# Designing a minibinder against a YopX domain protein

The surface our binder covers has two parts: an exposed strand edge, and beside it a patch of loops bearing aromatic, polar and acidic side chains. It belongs to a bacterial YopX protein domain-containing protein.

Here is the target: MNSIKAIKTNDNNQSCSRAKQFIGVPIIGRDGKLLNGEQKFKFENEEEETVCRFVNGLLDGNVYDKDGNIVDKLPALEYSFGGTEYWTKGAPDGFPAIVQNFGYYEEDWQNGTIQEIRNEIELESIE

And here is our 63-residue starting binder: MKVFRLRIRVKGRRYRGRVYQDDETGIWSIRMTARLRGRPVDVEVEAKSLLQFLARLIKILEQ

Structure prediction before any mutation:
């Protein structure tokens, strides 16, 4: 059984990714081994499981050949509510890397850093 | 109770509303009236996570 507990933030910002806390963090299964392949996880406060893909414990949706070349790029996370995330070797990666809310929120990532945010959703604290 | 101002564009139409997050439960919610297919409709959405909340709201507003 694989279980990931998402870290809650108390600032209530518009963080879109349940997985960003795992950037660079290898995940170990209950058998003590690094996770590999497709796994289904239920993040804290989510009603449905999320499909996640791992390579050597790191979130990574890429398919590698024997020489380590990327030959296909699958989502590292597929949320039941329509969001997808593309990750390489433990970090979001792609143009876009993060697609949420049916494309109304997107992030571009390269080399472990965010490059651009495209957001049709403005949520501003007013308390 | 945390309160947020929402502004969102869905299929070319702008919507505004107040979004709430309950301090004890963390549940996100909105209650608003929106014009959908030319008719005013009362919209209520709740969810435990922000992402699920926004996905549900957008699904309704795309109608």
């Amino acid at each position: 059984m694989n279980s990931i507990k998402a870290i809650k933030t108390n600032d209530n910002n518009q963080s879109c990714s349940r997985a960003k806390q795992f950037i660079g963090v290898p995940i170990i299964g209950r058998d003590g081994k690094l996770l590999n392949g497709e796994q289904k996880f239920k993040f804290e406060n989510e009603e449905e499981e999320t499909v996640c893909r791992f390579v050597n414990g790191l979130l990574d949706g890429n398919v590698y050949d024997k020489d380590g070349n990327i030959v296909d790029k699958l989502p590292a996370l597929e949320y039941s509510f329509g969001g997808t995330e593309y990750w390489t070797k433990g970090a979001p990666d792609g143009f876009p890397a993060i697609v949420q809310n049916f494309g109304y929120y997107e992030e571009d990532w390269q080399n472990g850093t965010i490059q651009e945010i495209r957001n049709e959703i403005e949520l501003e604290s007013i308390e | 109770m945390k309160v947020f101002r929402l502004r969102i564009r869905v299929k070319g139409r702008r919507y505004r509303g107040r979004v709430y997050q309950d301090d004890e439960t963390g549940i996100w919610s909105i209650r608003m009236t929106a014009r959908l297919r030319g008719r005013p409709v009362d919209v209520e959405v709740e969810a435990k996570s922000l992402l699920q909340f926004l996905a549900r709201l957008i699904k309704i507003l795309e109608q």

The binder's first strand pairs with the target backbone from E120 to I126. Its helix lies across target F81, N101, F102 and Y104, and the loop leading into that helix meets target N45 and E46.

Every structure and every effect on binding here is a computational judgment, with nothing measured. We compare each candidate with the parent sequence, the best design up to that point.

## 1. K11R

We begin in a binder loop with K11R, which is predicted to be neutral. The lysine only grazes target Y104, whereas the arginine makes a backbone hydrogen bond to it. That bond brings no clear advantage, so we keep lysine.

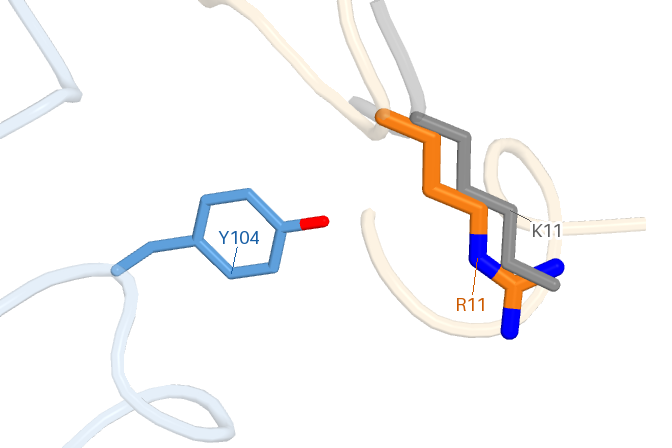
K11R beside target Y104, with the old side chain in gray, the new one in orange and target residues in blue. The close-ups each come from a single predicted structure, whose polar contacts are dashed; the discussion ignores those that don't recur across predictions.

## 2. L51P

In the binder's helix, L51P leaves predicted binding about the same. Leucine rests against target C16, R18, F81 and Q100, and proline retains only F81. The leucine's packing apparently contributes little, but without a gain the parent sequence stands.

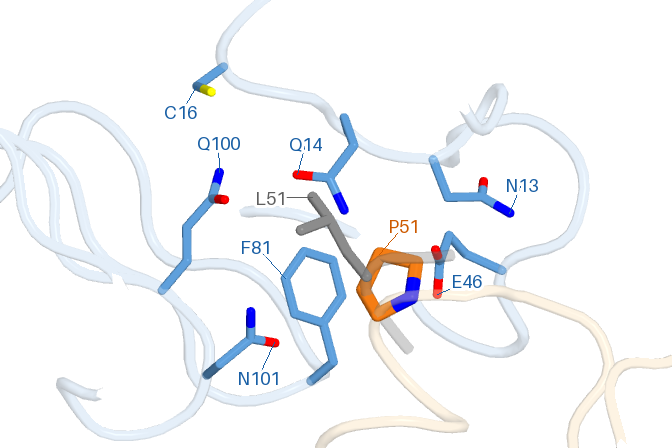
L51P among target residues including C16, F81, Q100 and N101.

## 3. K48N

K48N, in the loop before the helix, is predicted to be neutral. Lysine lies against target N45, while asparagine contacts target E47 and hydrogen bonds to it. The trade seems even, and we leave it behind.

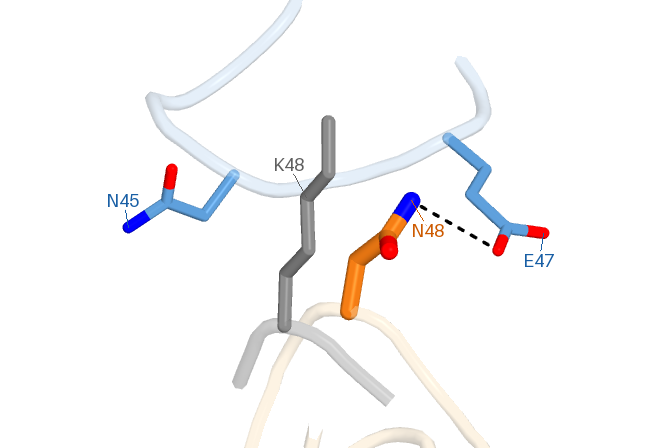
K48N with target N45 and E47.

## 4. A55S

The helix mutation A55S is predicted to strengthen binding. Alanine sits against target F81 and F102. Serine keeps both contacts and adds hydrogen bonds to target N101 and the backbone of target F81, although binder I58 loses touch with target F102. A small hydroxyl plausibly satisfies polar groups tucked among the rings. We carry A55S forward.

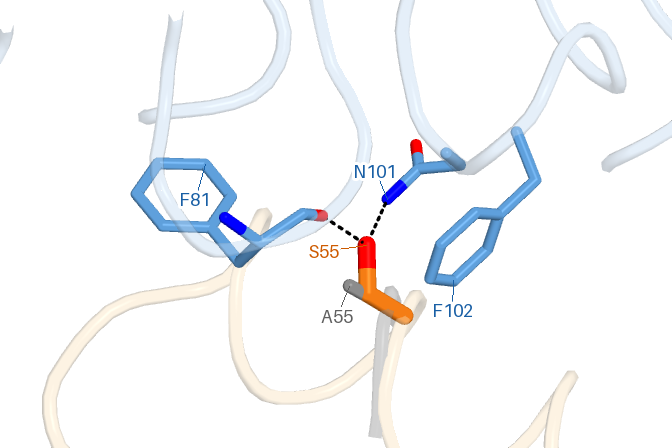
A55S with target F81, N101 and F102.

## 5. R13K

On the binder's second strand, R13K makes no appreciable difference to predicted binding. Neither residue has a lasting contact with the target, and the positive charge is conserved. Arginine stays.

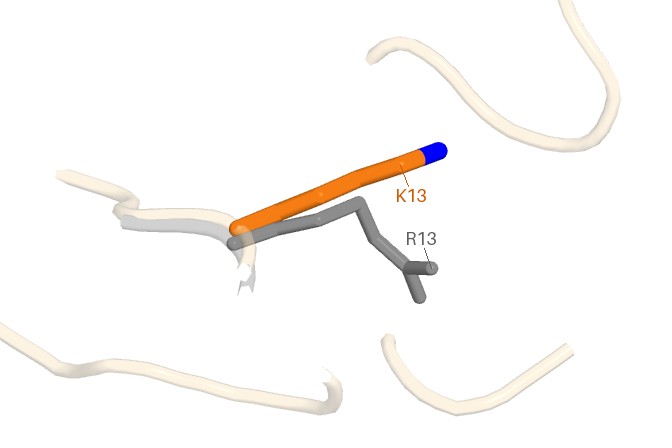
R13K, with no target residue near enough to be drawn.

## 6. R7W

R7W, on the first strand, is predicted to be strongly deleterious. Arginine pairs backbone to backbone with target E122 and forms a salt bridge to it. Tryptophan cannot supply that charge, and its bulk may disturb the pairing. This candidate cannot be placed reliably on the target, so the explanation is tentative.

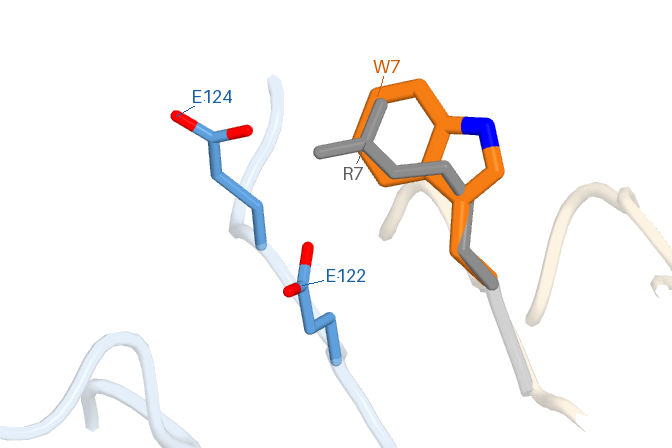
R7W with target E122 and E124.

## 7. V10W

Farther along that strand, V10W gives a much poorer predicted binder. Valine leans on target Y104, and tryptophan reaches target G103 and E120 as well. Meanwhile, binder L51 loses its backbone hydrogen bond to target N101, and binder S55 loses its bond to the backbone of target F81. The large ring may be forcing the binder to sit differently.

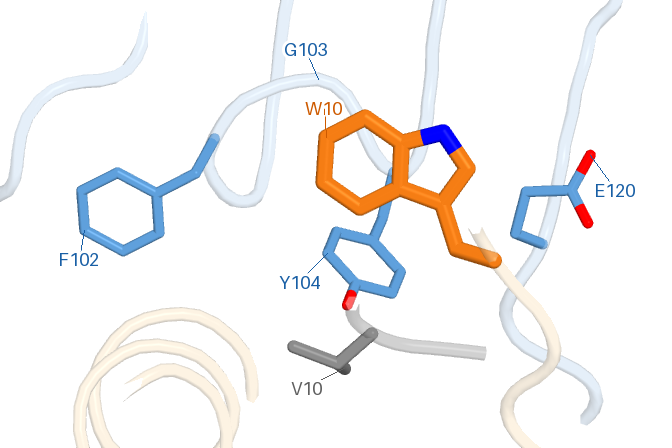
V10W with target F102, G103, Y104 and E120, the old binder laid onto the new pose.

## 8. V10Y

At the same position, V10Y is predicted to weaken binding greatly. Tyrosine touches target Y104 as valine does, but the same helix hydrogen bonds disappear, despite new packing elsewhere. Together, these candidates suggest too little room for an aromatic ring, and we keep valine.

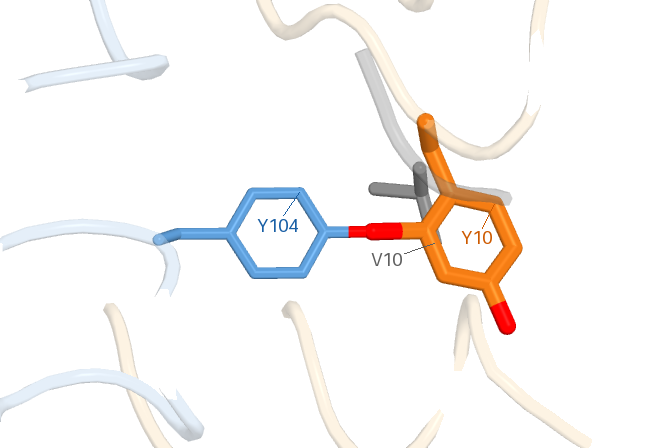
V10Y beside target Y104.

## 9. S49H

Just before the helix, S49H is predicted to be highly deleterious. Serine nestles against target N45, while the histidine candidate has no dependable docked structure. One possibility is that this turn is too tight for a ring.

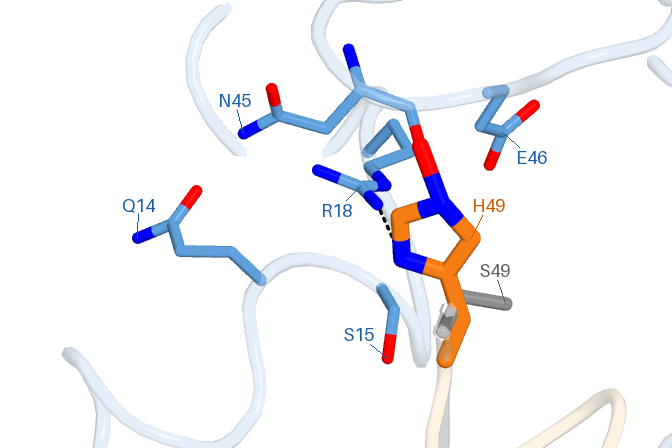
S49H with target Q14, S15, R18, N45 and E46.

## 10. L51P

We return to L51P, now with serine at binder position 55, and it is predicted to weaken binding. In this parent sequence, leucine contacts target F81 and Q100 and makes a backbone hydrogen bond to target N101. Proline touches target C16 and F81 but lacks that bond, probably because it has no amide hydrogen to donate. The starting design shows no such bond to lose, which may explain why the same mutation is neutral there. We set it aside.

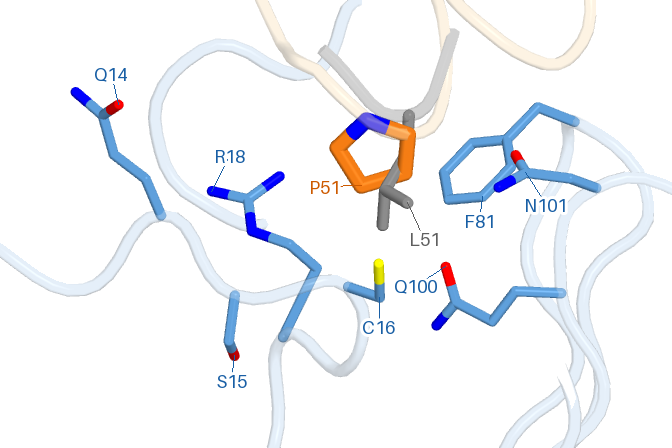
L51P with nearby target residues, including C16, F81, Q100 and N101.

## 11. I58L

I58L, in the helix, yields a far poorer predicted binder. Isoleucine fits against target N101 and Y104, but with leucine the binder's placement becomes uncertain. Since the two are isomers, branching may matter here, though we have no new contacts to confirm it.

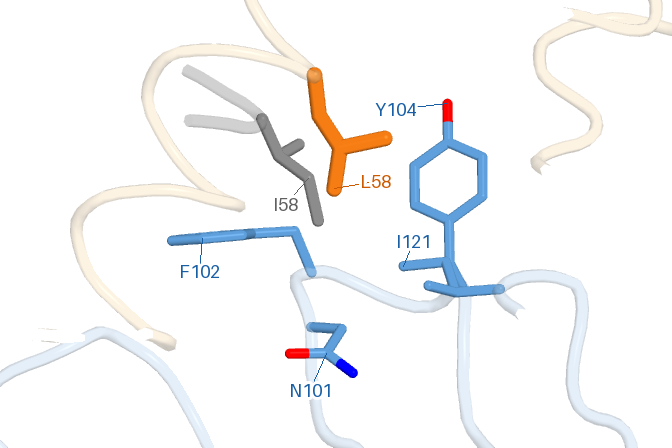
I58L amid target N101, F102, Y104 and I121.

## 12. F4Y

Back on the first strand, F4Y is predicted to be neutral. Either ring lies along target L123, E124 and S125, though tyrosine gives up a contact with target T9. The shared ring seems to do the work, and phenylalanine remains.

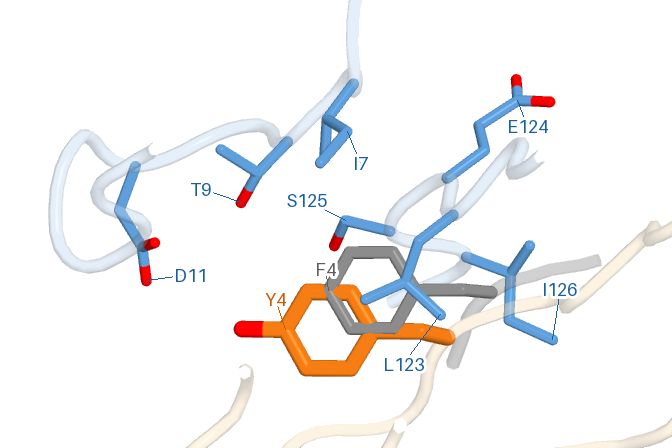
F4Y with target residues including T9, L123, E124 and S125.

## 13. K48G

The loop mutation K48G leaves predicted binding essentially unchanged. In this parent sequence, lysine merely brushes target N45 and E47, and glycine stays marginally in touch with N45. The side chain looks dispensable, yet removing it earns nothing.

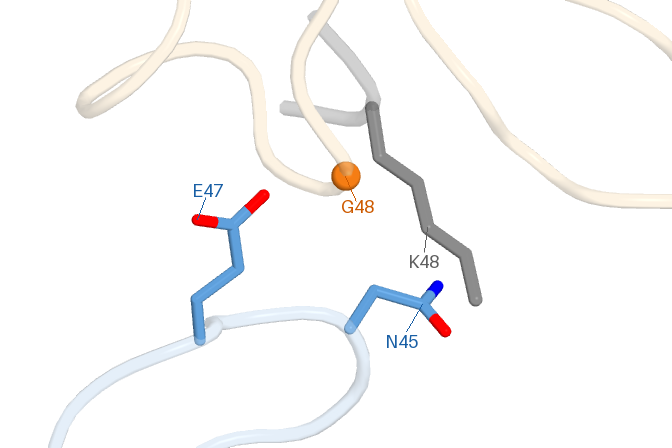
K48G near target N45 and E47.

## 14. Q52V

With Q52V in the helix, we get a comparable predicted binder. Glutamine contacts target E47 and F81, while valine reaches only F81. A long polar side chain appears optional here, and the parent sequence is unchanged.

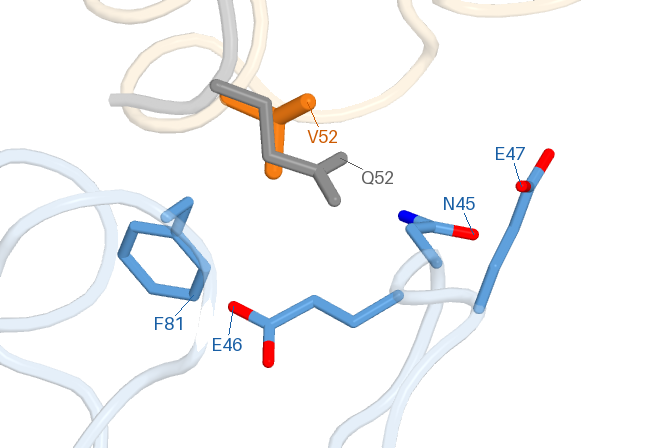
Q52V with target N45, E46, E47 and F81.

## 15. V3A

V3A, early in the first strand, is predicted to be neutral. Both residues touch target I126 and share a backbone hydrogen bond with it. That pairing likely depends little on the side chain. We retain valine.

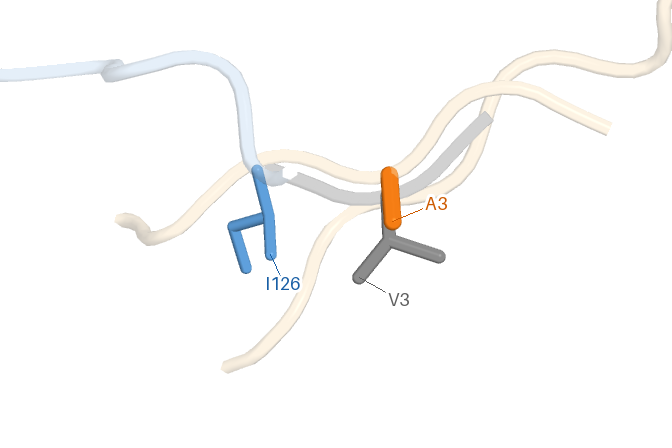
V3A beside target I126.

## 16. R18M

On the binder's second strand, R18M has little predicted effect. Arginine skims target I126, and methionine settles against it. This added hydrophobic contact may be too peripheral to matter, and we do not adopt it.

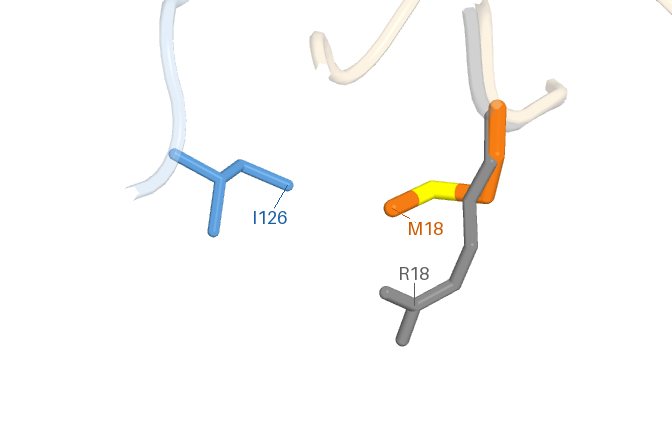
Binder mutation R18M beside target I126.

## 17. K59F

K59F, in the helix, is predicted to be beneficial. Both residues contact target F102, but phenylalanine offers that ring an aromatic, uncharged partner, which probably suits it better. The strand contacts shift too: binder R7 and I8 gain packing with target E122 and Y104, respectively, while binder R9 loses its backbone pairing and salt bridge with target E120. K59F joins A55S in the parent sequence.

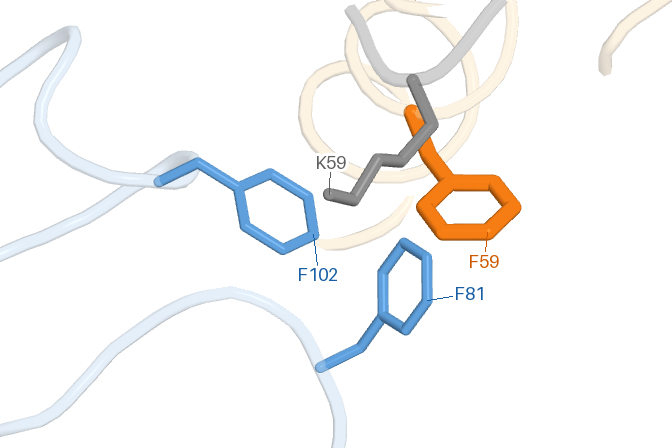
K59F with target F81 and F102.

## 18. L51N

Near the start of the helix, L51N gives a better predicted binder. Leucine touches target Q100 and makes a backbone hydrogen bond to target N101. Asparagine gives up the packing, keeps that bond and adds another to N101, while binder I58 gains contact with target I121. Alongside the proline results, this suggests that hydrogen bonding matters more here than hydrophobic bulk. We carry L51N forward.

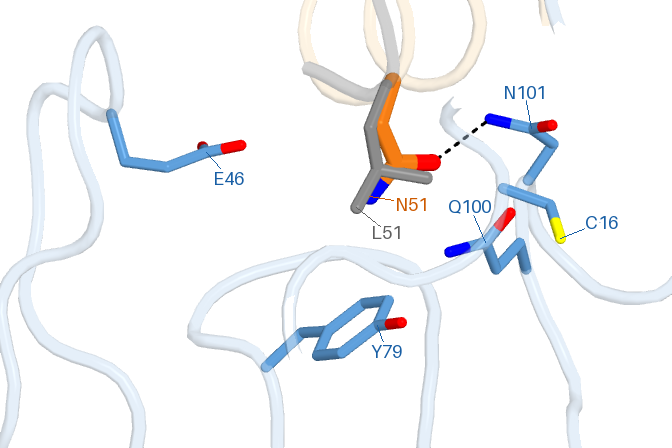
L51N with target C16, E46, Y79, Q100 and N101.

## 19. S49K

In the loop before the helix, S49K is predicted to weaken binding sharply. Serine touches target N45 and hydrogen bonds to target E46. Lysine loses both interactions and brings its positive charge near target R18, and binder R56 loses its salt bridge to target E47. Repulsion may contribute, but the histidine result points to a broader need for a small residue. Serine stays.

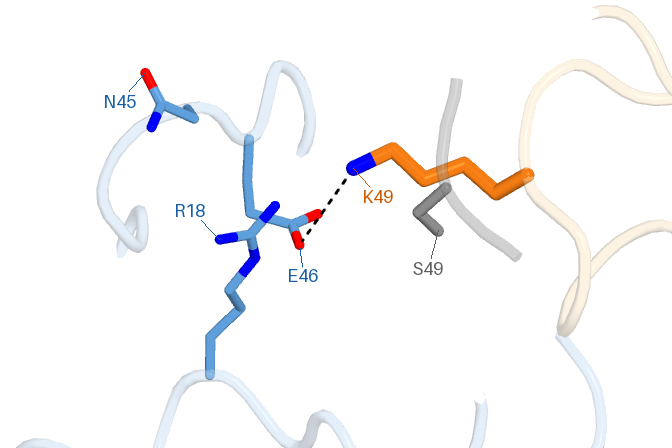
S49K with target R18, N45 and E46.

## What this target wants

Our best design combines A55S, K59F and L51N. It is a far better predicted binder than the starting design, and its interface is modelled with confidence.

Here is its sequence: MKVFRLRIRVKGRRYRGRVYQDDETGIWSIRMTARLRGRPVDVEVEAKSLNQFLSRLIFILEQ

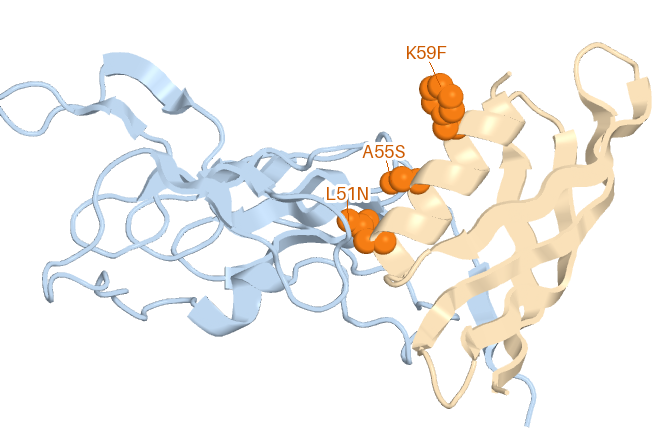
The whole final complex, with the target in pale blue, the binder in pale orange and the side chains from L51N, A55S and K59F as orange spheres.

The predictions favor a binder strand that pairs with the target's exposed edge, through the backbones of binder V3, R5 and R7 against target I126, E124 and E122. The two arginines also form salt bridges with those glutamates. An aromatic ring at binder position 4, together with the binder's hydrophobic L6, V19 and L50, covers target L123, and a compact valine at position 10 meets target Y104.

All the predicted gains come from the helix. Small polar side chains, asparagine at binder position 51 and serine at 55, hydrogen bond to target N101. Phenylalanine at 59 lies against target F81 and F102, and isoleucine at 58 fits among target N101, F102, Y104 and I121. Around them, binder S49, R56 and E62 make polar links to target E46, E47 and Y104, respectively.

Binder positions 3, 11, 13, 18, 48 and 52 tolerate the mutations tried. The predictions disfavor tryptophan at 7, large aromatics at 10, histidine or lysine at 49, leucine at 58, and proline at 51 once serine occupies 55. They favor keeping the snug positions as they are, giving target N101 hydrogen-bond partners, and meeting the target's aromatic patch with a ring of the binder's own.